# Redesigning a minibinder for a YkgJ family protein

The target was a YkgJ family cysteine cluster protein from Acidobacteriota.

Target sequence: MPHVPRPAADTQLVQIVDTALADASARSGPWLACRPGCTQCCHGVFEIHLLDAARLQEGLAKLRVNDPKRAARVEQRAHEAVERLSAEFPGDPETGLLDKTEEAEAAFEDFGNDEPCPALDPTTGTCDLYEYRPMTCRVFGPPVRDDRGGLGVCELCFQDAPQEEIVRCEMVPDPDGLETKLLAEVEKQEGTTRYTIVAFALNKD

Starting binder: VKEIEEELRKSPALKSLDYFERKFKGRWLKLVELKSGEEYWARYKRAKNPETGKKERYLAYYKVTDGKREEHLVLLKR

Folding the sequences together gives this model.
Amino acid sequence: MPHVPRPAADTQLVQIVDTALADASARSGPWLACRPGCTQCCHGVFEIHLLDAARLQEGLAKLRVNDPKRAARVEQRAHEAVERLSAEFPGDPETGLLDKTEEAEAAFEDFGNDEPCPALDPTTGTCDLYEYRPMTCRVFGPPVRDDRGGLGVCELCFQDAPQEEIVRCEMVPDPDGLETKLLAEVEKQEGTTRYTIVAFALNKD
Amino acid sequence: VKEIEEELRKSPALKSLDYFERKFKGRWLKLVELKSGEEYWARYKRAKNPETGKKERYLAYYKVTDGKREEHLVLLKR
Repeated sequence: MPHVPRPAADTQLVQIVDTALADASARSGPWLACRPGCTQCCHGVFEIHLLDAARLQEGLAKLRVNDPKRAARVEQRAHEAVERLSAEFPGDPETGLLDKTEEAEAAFEDFGNDEPCPALDPTTGTCDLYEYRPMTCRVFGPPVRDDRGGLGVCELCFQDAPQEEIVRCEMVPDPDGLETKLLAEVEKQEGTTRYTIVAFALNKD
Repeated sequence: VKEIEEELRKSPALKSLDYFERKFKGRWLKLVELKSGEEYWARYKRAKNPETGKKERYLAYYKVTDGKREEHLVLLKR
């Protein structure tokens, strides 16, 4: 697994997105199902960028210092997840990088859909690396207007909400497109556009 | 009903769902507007096919204004 340093501007990007999420969450109020113990979005593997992996790896390194027993449990769950996932992984299980062929992308749609995230603590239902979570995890819940103008919302949220409430509570997580620029910089630096998954990013060696 | 299913299947918004499936695990409902102006929530969903007994991919959709959220499922063949 590549170990990529976070670009200096990544802290800015995370703050921009977290601020947008906090504002949308406040406006959404009881329309959000998100609360400690809600784990629906923590089941099923999803693609993360190498920048997301870098955030997670930094978070785990800090957790090793601040709470080594908790870090060891995250590492054990990640190791066990890699063992379960490697045989059918639609990529290179030695590097944790997904293949970009049409066949591999189709295979990924059915891959690991019931697999719990290794950062999820199964006892408490909370994320052990919450402050370092992938960008996907920072935009899930409230209605999101994406950069293509499309609107999406978590299936557990805004149930039976009128359309005007959904529009009132929209977030635009990154209006200036900073993430796209940082992802391109990391891809150029690393010489690959291949993605990975959380389990490989957190697996020790 | 089948005309709605055909229009949803052909919508460019639904063809982008493969990208979001990889990033959001199919739990993100996408807003789709039909030519009639009617709006639907749509996503991909894995469910058991009663004819084969296997979990297969479906297009799941329901009308935005339907307070009951009665999902309609259309089997996706690849």

All structures and binding outcomes here were predicted by computer, not measured.

## The strands and their neighbours

The binder with E33K and R69K matched the baseline, the starting design, in predicted binding. Binder position 33 had no steady contact before or after. R69 had hydrogen-bonded to the backbone of target E155 and F158 and rested against Q159, and lysine kept none of this. Those contacts therefore seemed dispensable, but with nothing gained the baseline stayed.

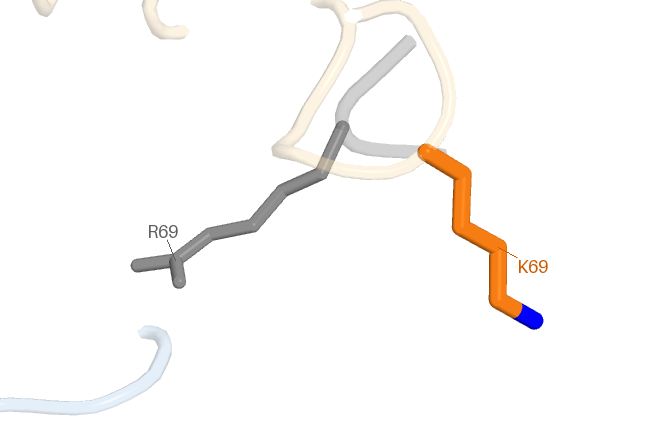
R69K, with the old binder laid onto the new pose, the old side chain gray and the new orange; target residues, blue in close-ups, are too distant to appear. Throughout, dashed lines are the polar contacts of just the one model drawn; some don't hold up in repeat predictions, and the text doesn't count them.

With R22A and R69S, predicted affinity fell sharply. Binder R22 had held target E47 through a salt bridge, packing and a backbone hydrogen bond. The mutant could not be placed reliably, so its contacts were unknown. Alanine cannot form that salt bridge, a plausible cost, though R69S may also have contributed.

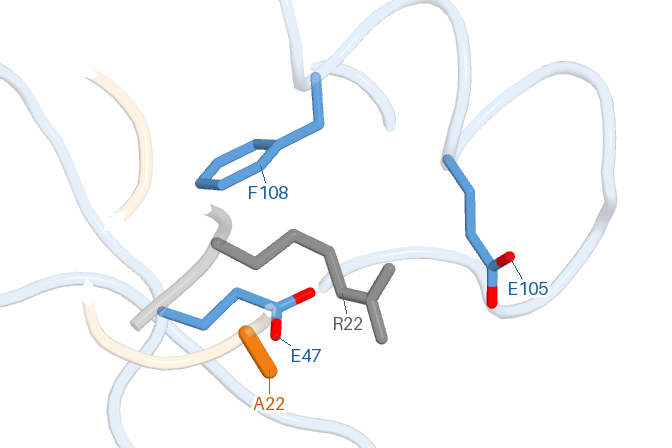
R22A with target E47, E105 and F108.

If tested, the mutant with L29V, R46K and R69P was expected to come out behind the baseline. Binder L29 had paired its backbone with target V153 and touched E155, while binder R46 had formed a salt bridge with target D110. The new pose was again uncertain. Proline restricts the backbone and might have distorted its loop, but no single replacement could be blamed.

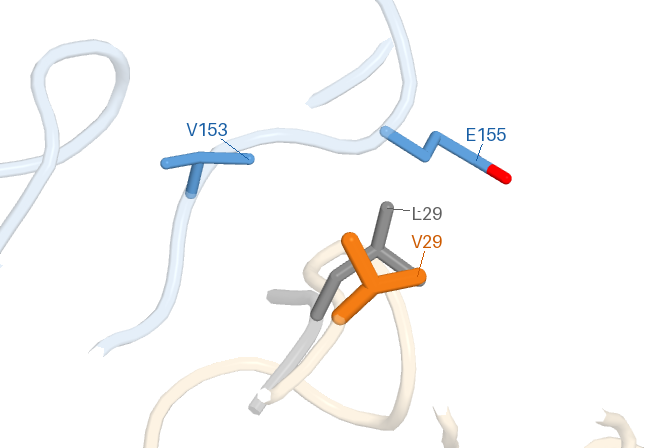
L29V with target V153 and E155.

The K30L mutant was predicted to bind more avidly, and became the baseline. Binder K30 had formed a salt bridge with target D146, whereas leucine lay against target G150 and L151. The binder's second helix also gained packing, with K15, Y19 and F20 meeting target R148, D146 and G152 respectively, although binder L31 stopped packing against target L151. A medium-sized nonpolar side chain apparently suited this patch better than a charged one. Exposed salt bridges often contribute little, because water already stabilizes the separate charges.

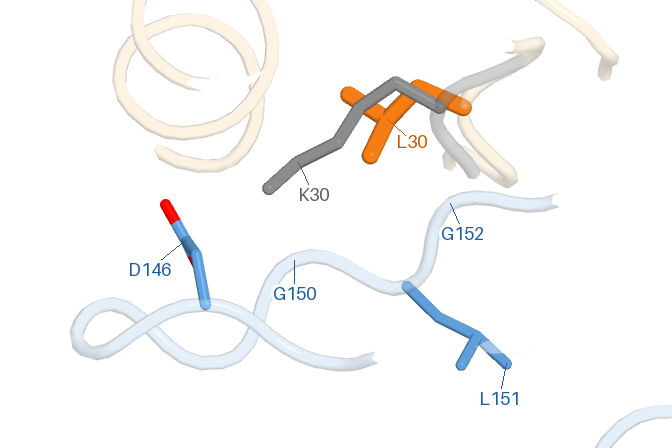
K30L with target D146, G150, L151 and G152.

## Around the second helix and the following loop

For Y19H, R43D and R78I, the prediction was much weaker binding. Binder H19 only grazed target D146, where tyrosine had packed, and binder K15 lost target R148. R43D removed a salt bridge to target E155 and reversed the charge near an acidic residue, a likely penalty that was not tested alone. Binder position 78 had no steady contact in either form.

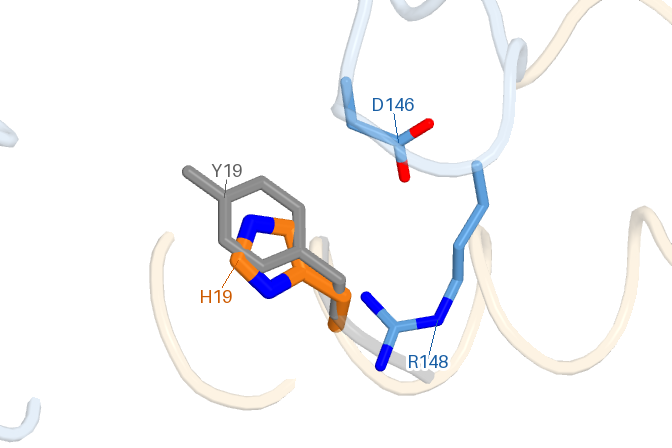
Y19H with target D146 and R148.

The binder with F20T and K25V was predicted to underperform the baseline. Binder F20 had covered target V144 and G152, while binder K25 had hydrogen-bonded to target N113 and the backbone of V45, F108 and F111. The pose shifted, leaving T20 against target E47 and V25 without a steady partner. Valine has neither lysine's reach nor its amino group, and threonine offers little nonpolar surface, so either replacement could have loosened the fit.

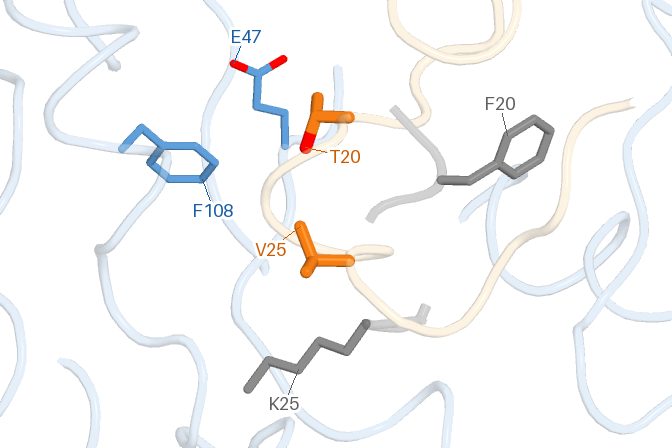
K25V and F20T with target E47 and F108, the old binder laid onto the new pose.

Computed affinity decreased with K15E, S16Y and K23Y. Binder Y16 kept the hydrogen bond to target D146 and added packing nearby, and binder Y23 reached target E47 and Y195. However, binder residues 15, 19, 20 and 30 lost their respective contacts with target R148, D146, G152 and G150. The tyrosines may have bought new contacts by disturbing existing ones, though K15E could also have been responsible.

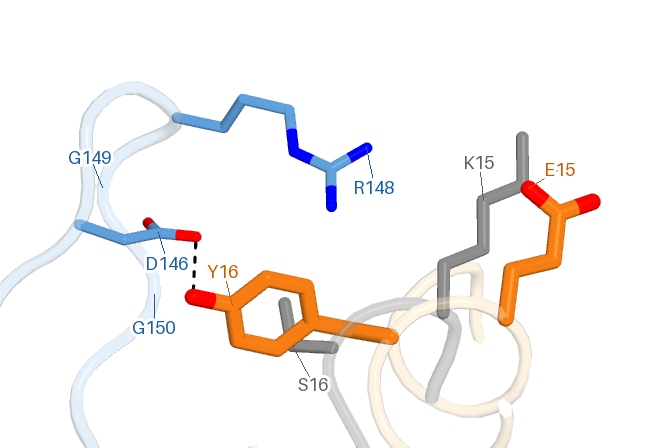
S16Y and K15E with target D146, R148, G149 and G150.

In a test, S16T with K25A was expected to finish far behind the baseline. Binder T16 preserved the hydrogen bond to target D146 and gained packing. Binder A25 touched target F46 but lost lysine's hydrogen-bond network. Backbone carbonyls make good partners for a lysine amino group, and losing them seemed the likelier cause.

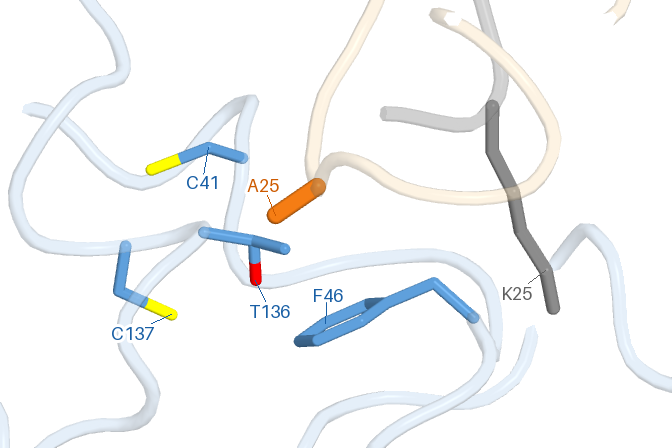
K25A with target C41, F46, T136 and C137, the old binder laid onto the new pose.

The mutant with E21N, W28H and E39V was modelled as binding more avidly, and all three were carried into the baseline. Binder E21 had sat near the like charge of target E109, and neutral asparagine hydrogen-bonded to it instead. Binder H28 retained target F140, V153 and C154 while giving up V144 and G152. Binder V39 still touched target Q163, whose hydrogen bond passed to binder E33. Relief of repulsion was an attractive explanation, but the replacements were never separated.

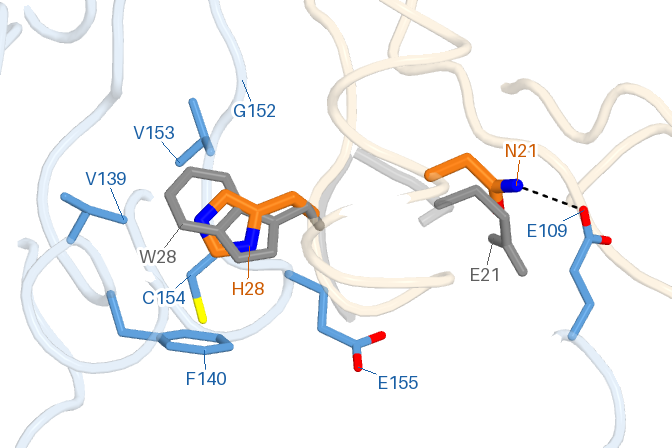
W28H and E21N with target residues including E109, F140, V153 and C154.

The call on F20R, K25S and L30M was far weaker predicted binding. Binder M30 still lay along target G150 and L151 and reached G152, but neither R20 nor S25 held a steady contact. The pose moved, and binder N21 lost its bond to target E109. Arginine was probably ill suited to the largely nonpolar site of F20, and serine too short to stand in for lysine.

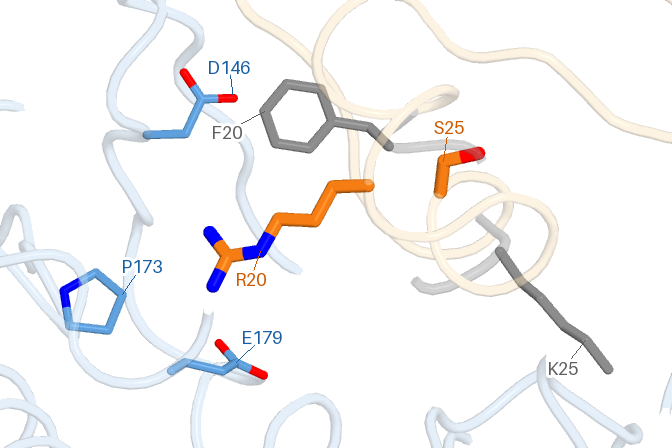
F20R and K25S with target D146, P173 and E179, the old binder laid onto the new pose.

## The rim of the interface

The binder with V64K and T65D was predicted to outbind the baseline, and replaced it. Neither loop position had made steady contact before. Binder K64 now hydrogen-bonded to the backbone of target A161, while binder D65 sat near the like charge of target D160. The new bond may have outweighed that repulsion, although neither replacement was tried alone.

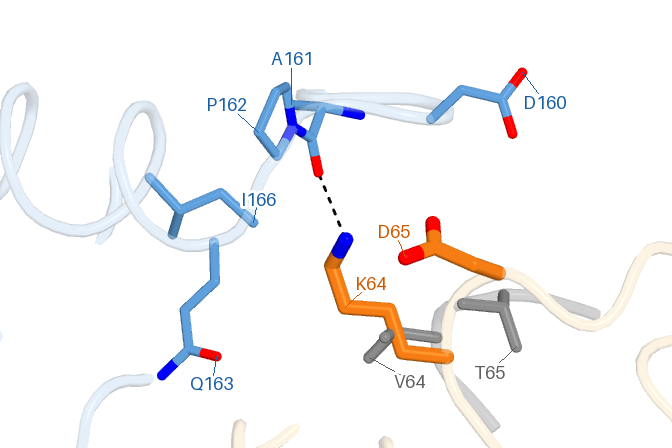
V64K and T65D with target D160, A161, P162, Q163 and I166.

Modelled affinity decreased with Y19W and K77P. Binder W19 rested on target D146 as tyrosine had, and position 77 remained without a steady partner. Elsewhere, binder F20 lost target L151 and binder R69 lost a hydrogen bond to target Q159. Contacts at the replaced positions did not explain the decline.

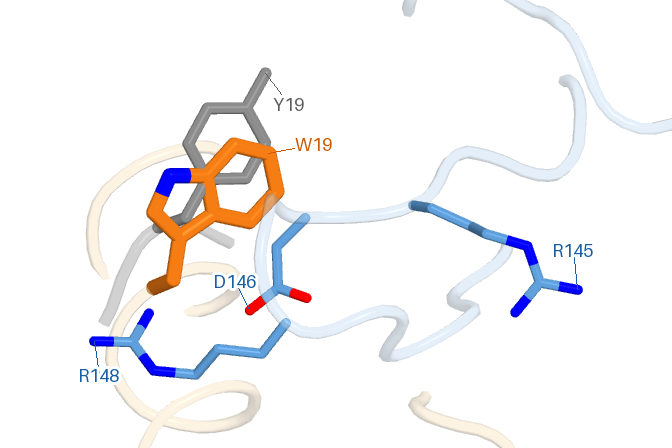
Y19W with target R145, D146 and R148.

If tested, R22K with L76V was expected to come out level with the baseline, so neither was kept. Binder K22 retained the salt bridge to target E105 but released E47, and binder position 76 made no steady contact either way. A positive charge at 22 thus appeared sufficient in this setting, even without the E47 contact.

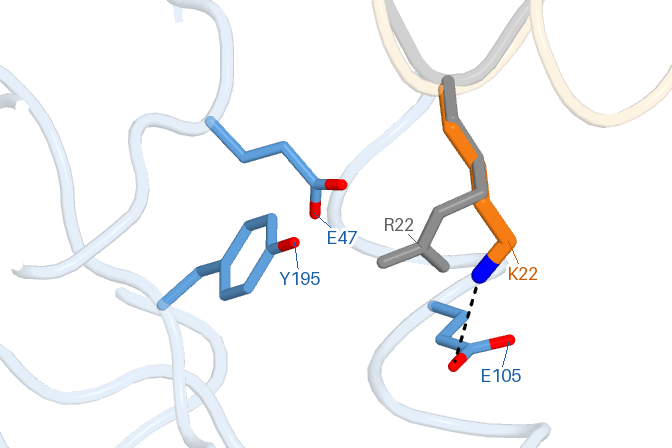
R22K with target E47, E105 and Y195.

## The target patch from V144 to G152

Y19W alone was predicted to bind about as well as the baseline, and was not adopted. The larger ring touched target V144 as well as D146, to no evident benefit. This suggested that the earlier decline had come from K77P, alone or in combination, perhaps through an effect on the binder's backbone.

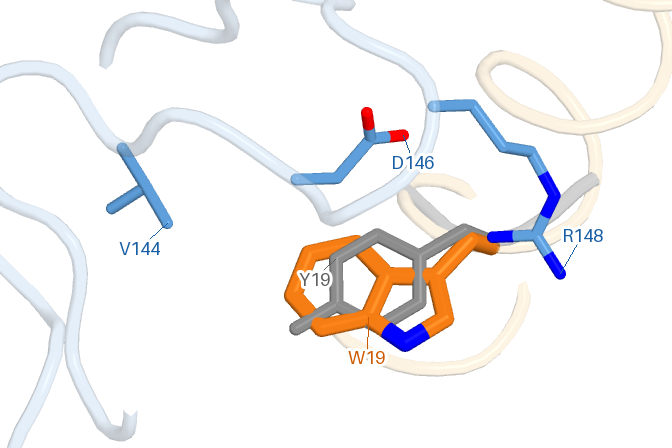
Y19W with target V144, D146 and R148.

For L30W, the computed verdict was weaker binding. Tryptophan kept target G150 and L151 and added G152, but binder Y19 lost target D146, and binder F20 lost target V144 and L151. Despite new polar contacts elsewhere, the bulky ring seemed to crowd the neighbouring helix out of packing that leucine had allowed.

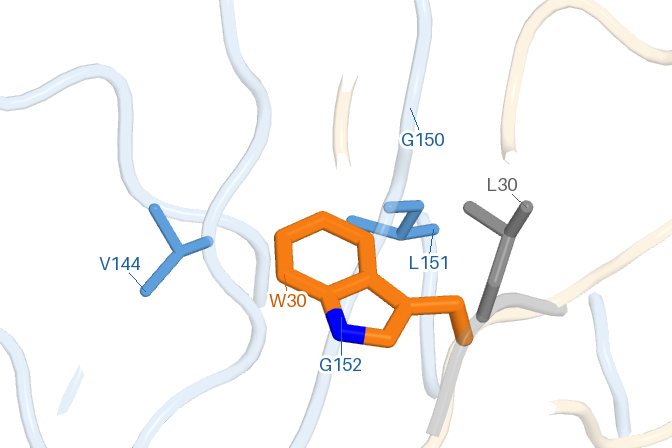
L30W with target V144, G150, L151 and G152.

## The whole interface

The best design carried E21N, W28H, K30L, E39V, V64K and T65D. It was predicted to bind far better than the starting binder, with a confidently modelled interface.

Final binder: VKEIEEELRKSPALKSLDYFNRKFKGRHLLLVELKSGEVYWARYKRAKNPETGKKERYLAYYKKDDGKREEHLVLLKR

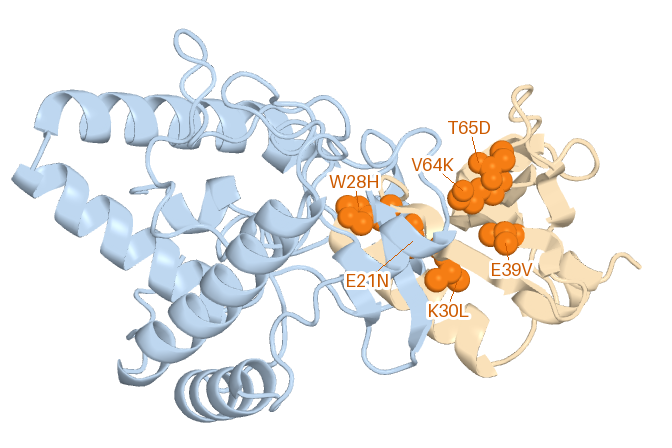
The final complex, with the target pale blue, the binder pale orange and side chains that differ from the start as orange spheres.

The predictions favored a binder whose L29 and L31 paired backbones with target V153 and L151, flanked by nonpolar packing from binder F20 around target V144 and from binder F24 and H28 on target F140. The clearest evidence concerned binder position 30, where leucine was preferred to both lysine and tryptophan in single replacements.

Among polar positions, the favored design had lysine at 25 and 64 reaching the target backbone, and a neutral hydrogen-bonding residue at 21 beside target E109. Positive side chains at binder 22, 43, 46 and 57 met the target's acidic residues. These preferences were less certain, since they rested on combined replacements or on contacts alone.

The predictions argued against shortening binder K25, making F20 small or charged, removing the positive charge at 22 or 43, and placing proline at 69 or 77, though each was tried only alongside other replacements. They also discouraged extra bulk that gained contacts at the expense of its neighbours' packing.